Notebook: a 76-residue minibinder against the biotin carboxyl carrier protein of acetyl-CoA carboxylase

The target is the biotin carboxyl carrier protein of acetyl-CoA carboxylase, from Bacteria.

Target sequence: MVGTFYRAPSPNVEPYVQEGDVVKEGQILCIIEAMKLMNEIESKAAGRIVKILVENGHGVEYGQPLFLIEPGR

Starting binder sequence: GHEDENDGDGSLEEVLEEAAEVLADILLAQGIDDDDDIARFIPSIYFVFAEDDDDDDEEFRKKLLEKVIEKVRERQ

In silico complex, binder last:
């Protein structure tokens, strides 16, 4: 599946997360918009976002990694 | 690969390279440069994928480990 990567729920809203942010299990990290559906992507682990691998508004492919998270405390 | 162009799976291979570059820098900044320590570190890194598929995640991690070891060695 392909879709569009968005870091926020809308253009005028702060991104869900930034590189360096600590996130919790179940925390929403981004939206993937496909076929006019907004899919909230959640972290499966608590940790620190090391790298956001995709630019906002760019297309993503099936199985493409989006975030690198270092599990933390 | 045997060529530097277009033989991979497109953007996934490029993301793999970029991720390995970042991880190698992080590992060396933490003083981690032994193959066994790197192999212990990589499973602790969590990737969020556009699709929740454990098979893709596991294969990606294996390729990533190999790349990170290579890039750590390049930086030494």
């Amino acid at each position: 599946m392909v879709g569009t990567f968005y870091r926020a729920p809308s253009p005028n809203v702060e991104p869900y997360v930034q590189e360096g942010d600590v996130v919790k299990e179940g925390q929403i990290l981004c939206i993937i918009e496909a076929m006019k559906l907004m899919n909230e992507i959640e972290s499966k682990a608590a940790g620190r976002i090391v790298k956001i691998l995709v630019e906002n508004g760019h297309g993503v492919e099936y199985g493409q990694p989006l975030f690198l998270i270092e599990p933390g405390r | 690969g045997h060529e530097d162009e277009n033989d991979g799976d497109g953007s996934l291979e490029e993301v793999l390279e970029e991720a390995a570059e970042v991880l190698a820098d992080i590992l060396l900044a933490q003083g981690i440069d032994d193959d066994d320590d790197i192999a212990r570190f990589i499973p602790s890194i969590y990737f969020v994928f556009a699709e929740d598929d454990d098979d893709d995640d596991e294969e990606f991690r294996k390729k990533l480990l190999e790349k990170v070891i290579e890039k750590v060695r390049e930086r030494q």

Structures and verdicts on binding here are all computed predictions of interface quality; no experiment stands behind them.

The first mutant is F49N/E51R/D56E, made on the starting design, which serves as the first template. It is about as good a predicted binder as the template, which therefore stays. F49, on the binder's strand, sits against target P65; N49 sits against G63 and Q64 instead. In the following loop, E51 touches Y62, and R51 keeps that contact and adds G63. Residue 56, in helix 3, has no steady partner on the target as D or as E. The binder's V15, F47 and A50 each pick up one extra contact. The likely reading is that this edge of the interface is partly exposed, so a polar side chain can replace an aromatic one at little net cost.

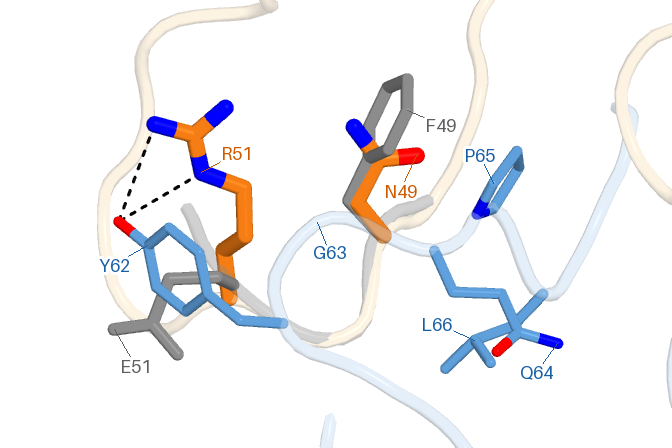
Close-up of the F49N and E51R swaps near target residues Y62, G63, Q64, P65 and L66, with the old side chain in gray, the new one in orange and the target's residues in blue. In every panel, a dashed line is a polar contact in that particular model; the discussion ignores those that don't recur across predictions.

The next mutant is E18I/I45F/Y46E. It is a far better predicted binder and becomes the template. In helix 1, E18 only grazes target K51, while I18 rests firmly against it. In the loop before the strand, I45 touches E70, and F45 reaches both L68 and E70. At the start of the strand, Y46 lies against K44, A45 and I69; E46 keeps only A45 among these side-chain contacts, but its backbone H-bond to I69 survives. The larger aromatic ring at 45 probably covers more of the nonpolar surface around L68, though the three swaps came together and the gain can't be divided among them.

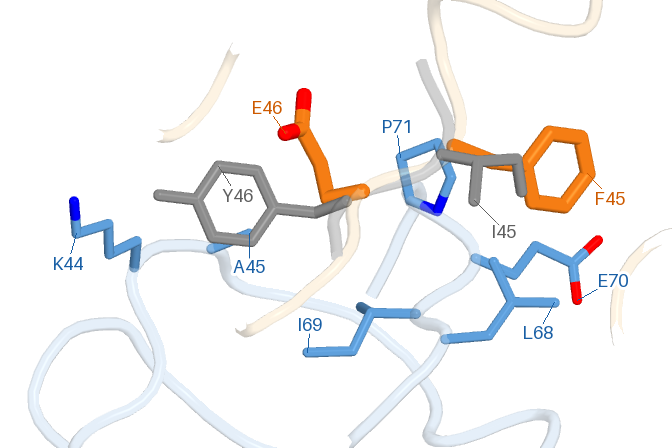
Close-up of the Y46E and I45F swaps near target residues K44, A45, L68, I69, E70 and P71.

On this new template comes E46L/F49W/D52S. The mutant is a poorer predicted binder, and the template stays. L46 gives up A45 for P71 and keeps the backbone H-bond to I69. W49 touches the same G63, Q64 and P65 as F49 does, and residue 52, in the loop after the strand, has no steady contact either way. These contacts don't single out a cause. The bulk of tryptophan may fit less comfortably at 49, but that is only a guess.

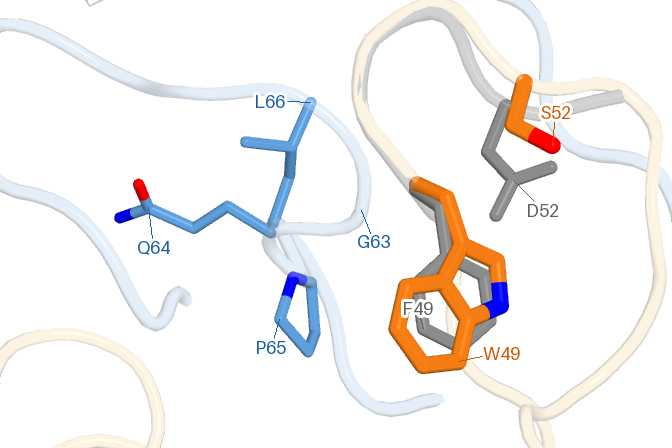
Close-up of the F49W and D52S swaps near target residues G63, Q64, P65 and L66.

F45H/E46G/V48E follows, and it is a far poorer predicted binder, so nothing carries forward. The contact list alone would not suggest this. H45 still meets L68 and E70, and G46 loses A45 but keeps its backbone H-bond to I69. V48, mid-strand, packs against L29 and F67; E48 keeps both, adds S43, K44 and I69, and its side chain even H-bonds to the backbone of K44. A plausible reason is that a charged side chain pays heavily for sitting beside nonpolar residues such as L29 and F67, more than the new contacts return. The histidine at 45 may share the blame.

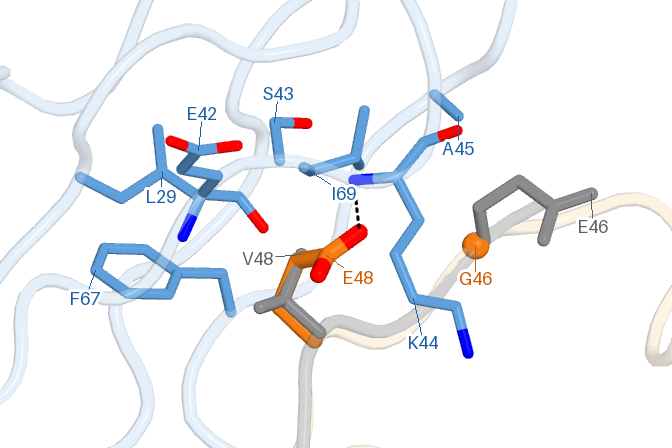
Close-up of the V48E and E46G swaps near target residues L29, E42, S43, K44, A45, F67 and I69.

The mutant D52G/D54T is level with the template as a predicted binder, and the template stays. D52 has no steady target contact, and neither does G52. D54, at the start of helix 3, forms a salt bridge with target K44, and T54 loses it. That this loss goes unpunished suggests the salt bridge is worth little here, perhaps because water screens charges at an exposed edge.

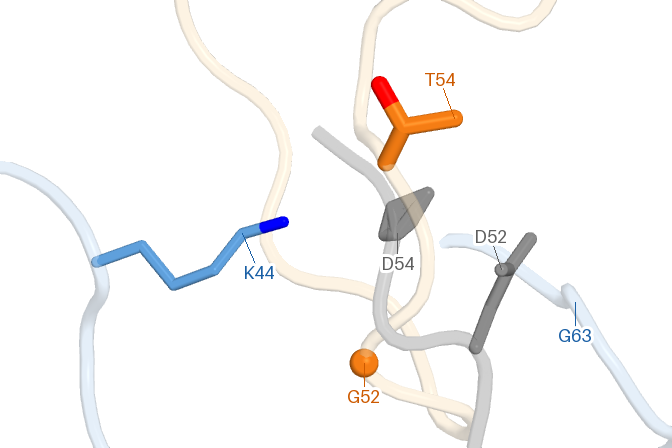
Close-up of the D52G and D54T swaps near target residues K44 and G63.

I26L/S44M also leaves the predicted binding about where it was, and the template is unchanged. I26, in helix 1, only brushes target V50, while L26 sits against it more firmly. S44, in helix 2, lies at the margin near P71, and M44 does no more. Isoleucine and leucine are nearly the same size and equally greasy, which probably explains why the first swap matters so little.

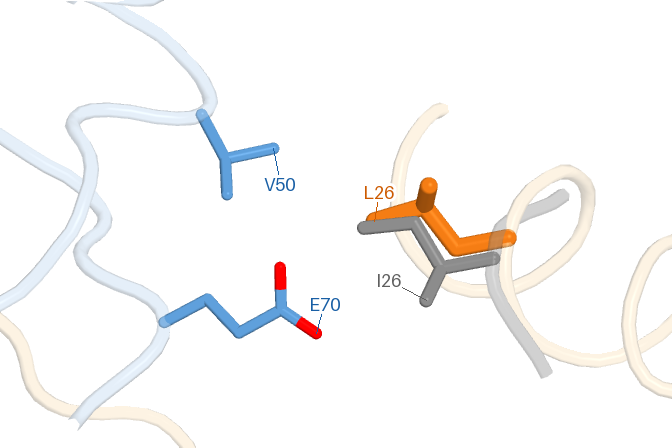
Close-up of the I26L swap near target residues V50 and E70.

In E46G/E51M, one swap removes a side chain and the other replaces a charge with a greasy chain. The mutant is roughly equal to the template as a predicted binder, and the template stays. G46 loses the contact with A45 but keeps the backbone H-bond to I69. M51 holds on to Y62 and adds N39. Elsewhere, V22 gains L68 and V48 gains S43. Position 46 seems to contribute mainly through its backbone, which glycine supplies as well as glutamate does.

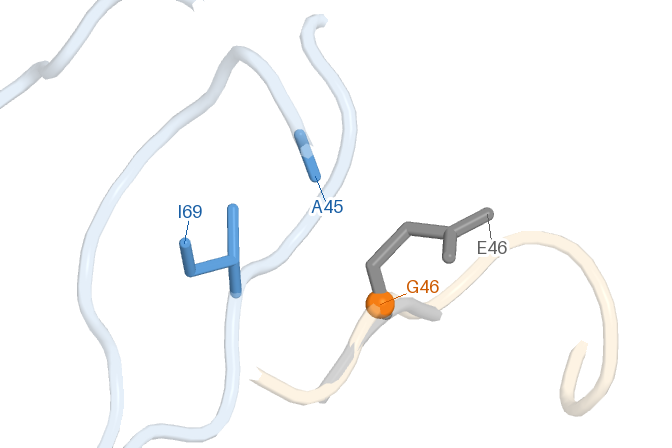
Close-up of the E46G swap near target residues A45 and I69.

L23R/E46D/F49Y is a far poorer predicted binder, and the template stays. The model settles on no reliable arrangement for this mutant, so its new contacts can't be read. What is known is what the template has there: L23, in helix 1, against L68; E46 at A45 with its backbone H-bond to I69; and F49 over G63, Q64 and P65. The likeliest culprit is L23R, which sets a positive charge where a greasy side chain met leucine, but the other two swaps are not cleared.

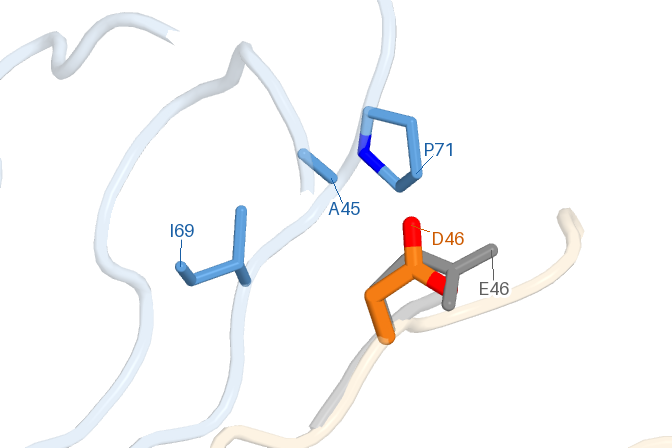
Close-up of the E46D swap near target residues A45, I69 and P71.

Two neighbors on the strand change together in F47W/V48W. This mutant is a much poorer predicted binder, and it is set aside. In the template, F47 packs against L53 and L68, and V48 against L29 and F67, with backbone H-bonds to L66 and F67. With both tryptophans in place, the predicted pose is too uncertain to say which of these survive. Size is the probable problem, above all at 48, where tryptophan is far larger than valine.

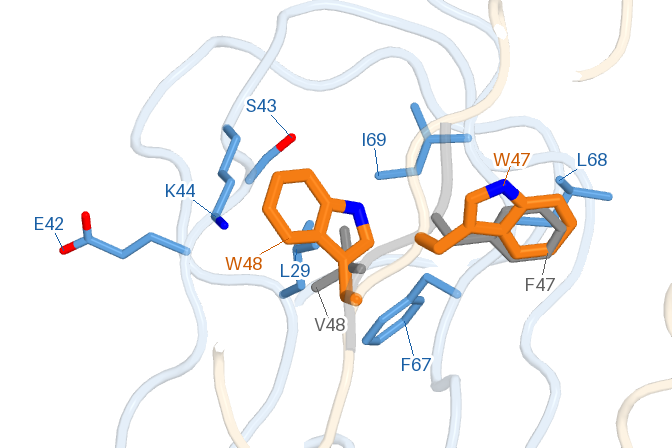
Close-up of the V48W and F47W swaps near target residues L29, E42, S43, K44, F67, L68 and I69.

S11T/L12M/F45R is a poorer predicted binder, and the template holds. Helix 1 actually gains: T11 meets Q64 more firmly than S11 does, M12 adds Q64 to P65, and V15 also picks up Q64. The loss is at 45, where F45 sits squarely on L68 and E70 and R45 only skims L68, I69, E70 and P71; F49 also lets go of G63. Arginine is charged and flexible, so it probably covers the nonpolar L68 less well than a phenylalanine ring.

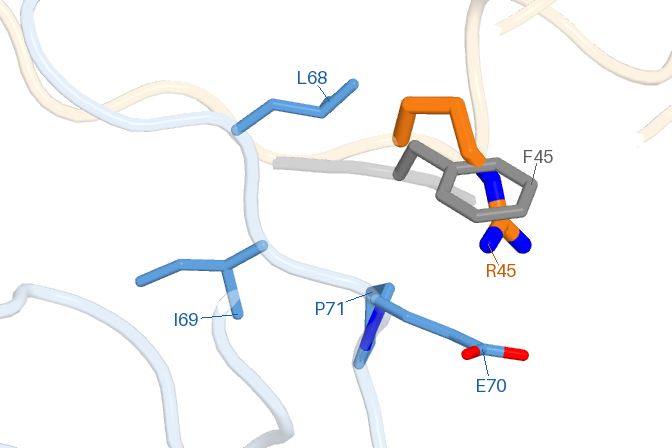
Close-up of the F45R swap near target residues L68, I69, E70 and P71.

V15A/F49Y is a better predicted binder and becomes the template. V15, in helix 1, touches L53 and P65, and A15 keeps only P65. Y49 stays on Q64 and P65 but drops G63, which D56 now contacts. The side-chain contacts therefore shrink slightly while the prediction improves, so the list doesn't explain the gain. One possibility is that tyrosine, aromatic yet polar at its tip, suits a spot that borders both proline and glutamine. The two swaps share the credit.

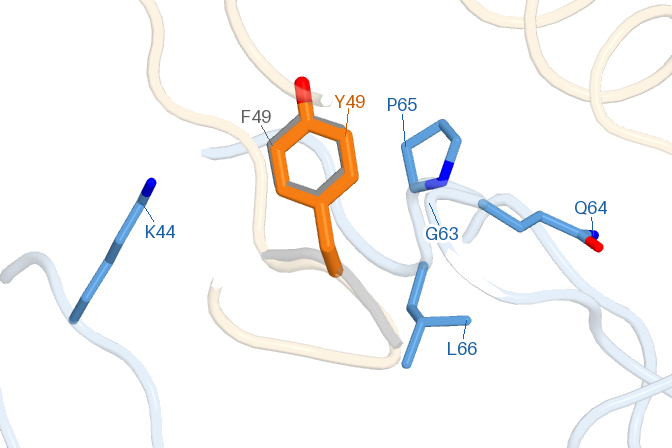
Close-up of the F49Y swap near target residues K44, G63, Q64, P65 and L66.

With A15 and Y49 now in the template, F45V/F47M is tried. It is a far poorer predicted binder, and the template stays. V45 keeps L68 but loses E70. M47 also keeps L68 but loses L53 and P65. E46 gains I69, which doesn't make up for it. Replacing two aromatic rings with smaller or more flexible side chains probably leaves the target's greasy surface less well covered.

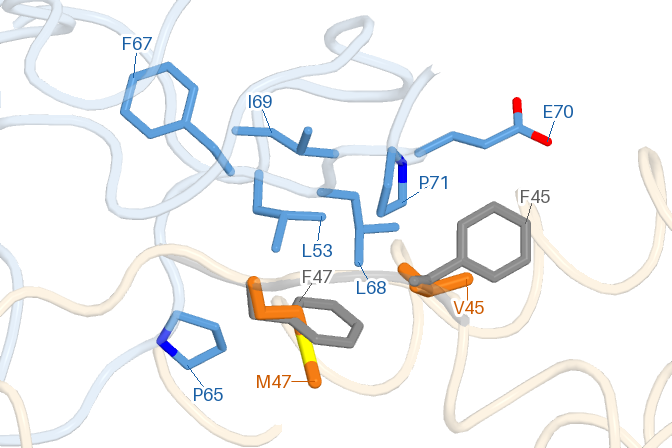
Close-up of the F47M and F45V swaps near target residues L53, P65, F67, L68, I69, E70 and P71.

L23N/D57E is likewise a far poorer predicted binder, and the template stays. E57, in helix 3, gains a salt bridge with target K44 that D57 lacks, and D56 gains Y62. Against that, L23 packs on L68 while N23 hardly reaches it, and F45 loses E70. Polar asparagine is a poor partner for leucine, which is the likely cause, and the new salt bridge doesn't rescue the design.

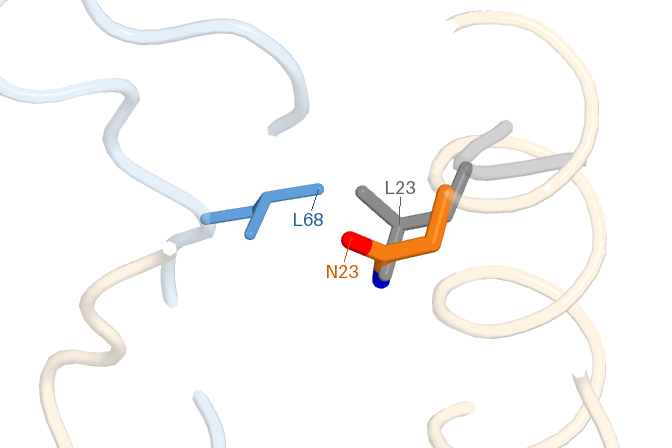
Close-up of the L23N swap near target residue L68.

Near the start of helix 1, G10P/S11R gives a poorer predicted binder, and the template stays. Residue 10 has no steady target contact as glycine or as proline. S11 only grazes E61 and Q64, whereas R11 packs on V60 and E61, forms a salt bridge with E61, and H-bonds through its side chain to the backbone of G59. On contacts alone this should help, so they don't explain the result. Proline's rigid backbone may disturb the helix, but that is conjecture.

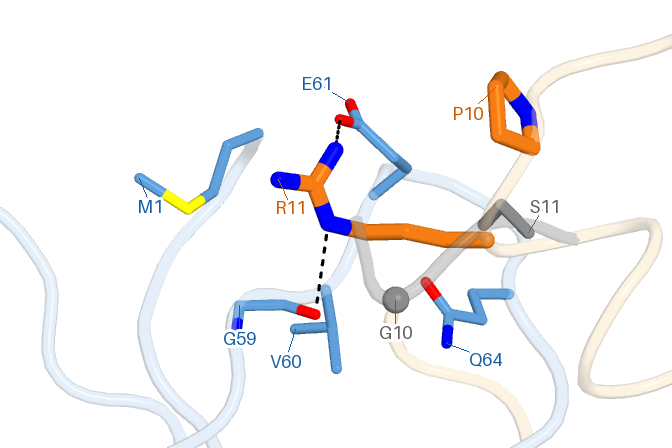
Close-up of the S11R and G10P swaps near target residues M1, G59, V60, E61 and Q64.

A15I/Y49V returns to two positions seen before. It is a poorer predicted binder, and the template stays. I15 touches Q64 as well as P65, V49 touches G63 as well as Q64 and P65, and E46 loses P71. More partners at both sites thus come with a weaker prediction. Perhaps the helix runs too close to the target at 15 for a bulky side chain, though the loss of the aromatic ring at 49 could matter just as much.

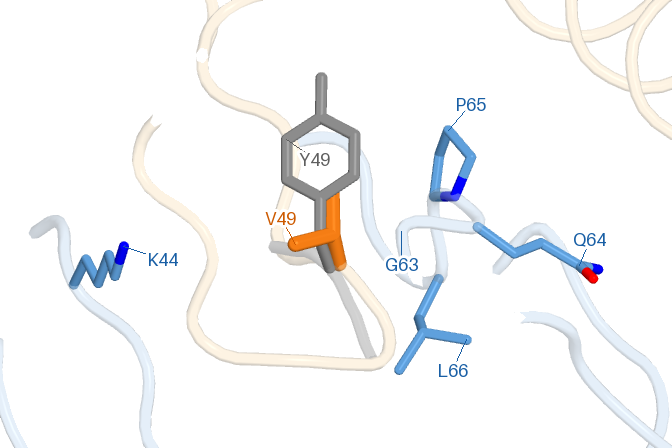
Close-up of the Y49V swap near target residues K44, G63, Q64, P65 and L66.

A15M/F47K/A50L is a far poorer predicted binder, and the template stays. Once more the model gives no pose worth trusting, so only the template's contacts can be described: A15 on P65, F47 on L53, P65 and L68, and A50, in the loop after the strand, on L66 with a backbone H-bond to Q64. F47K is the prime suspect, since it puts a charge among nonpolar residues, but the larger side chains at 15 and 50 may contribute.

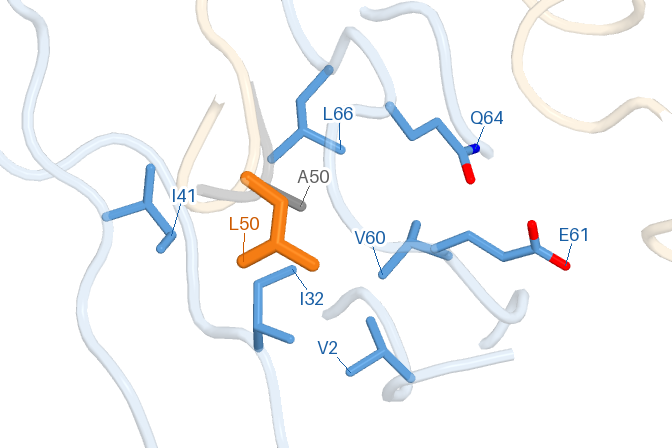
Close-up of the A50L swap near target residues V2, I32, I41, V60, E61, Q64 and L66.

L12I/A50V is a better predicted binder and becomes the template. In helix 1, L12 touches Q64 and P65, while I12 touches G63 and Q64. V50 keeps the contact with L66 and the backbone H-bond to Q64, and adds V60 and E61. Valine is modestly larger and greasier than alanine, so it probably fills space beside V60 and L66 that alanine leaves open. How much L12I adds is unknown.

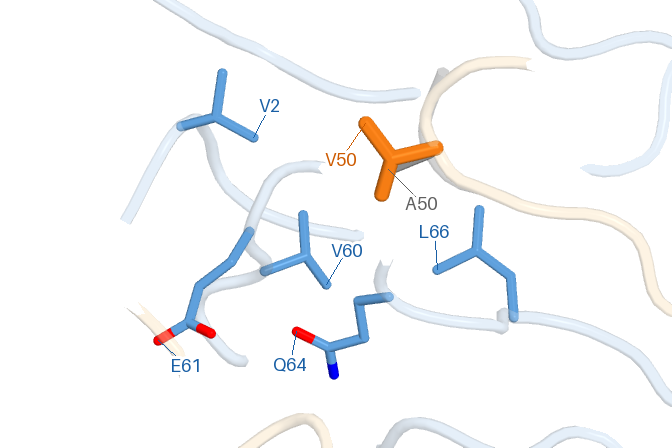
Close-up of the A50V swap near target residues V2, V60, E61, Q64 and L66.

That template is the best design of the run, a far better predicted binder than the starting design. It carries L12I, V15A, E18I, I45F, Y46E, F49Y and A50V.

Final binder sequence: GHEDENDGDGSIEEALEIAAEVLADILLAQGIDDDDDIARFIPSFEFVYVEDDDDDDEEFRKKLLEKVIEKVRERQ

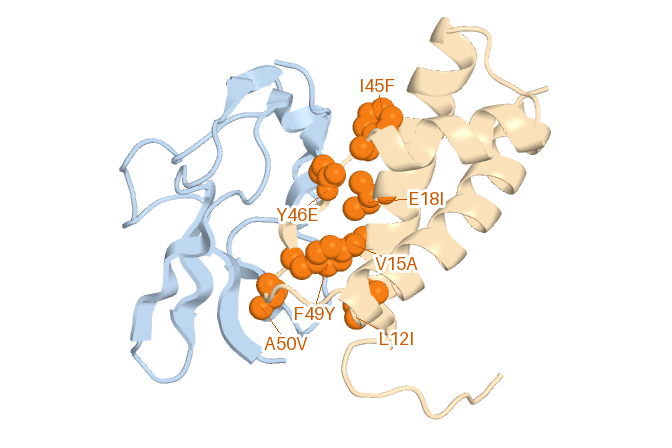
The whole final complex, with the target in pale blue, the binder in pale orange, and the side chains that differ from the start shown as orange spheres.

Taken together, the predictions favor a binder that lays a mostly greasy strand along the target's L66 to I69 and braces it with helix 1. Binder positions 23, 45, 47 and 48 appear to carry the interface. Leucine suits 23, opposite L68; both polar replacements fall in far poorer mutants. Phenylalanine suits 45 and 47, where every replacement tried on the improved templates comes with a loss, and valine suits 48, where neither a charge nor a tryptophan is tolerated in the mutants tested. Position 46 needs its backbone H-bond to I69 more than any particular side chain, since glycine does about as well as glutamate. Position 15 seems to want a small residue, and 50 a mid-sized greasy one. Tyrosine looks best at 49, and isoleucine serves at 12 and 18. Most of these swaps were tested in company, so the preferences are leanings rather than proofs. The things to avoid are charges facing L68 or F67 and oversized side chains on the central strand. Nor should extra contacts or a salt bridge at the rim, such as those to K44 or E61, be counted on to make up for a weakened greasy core.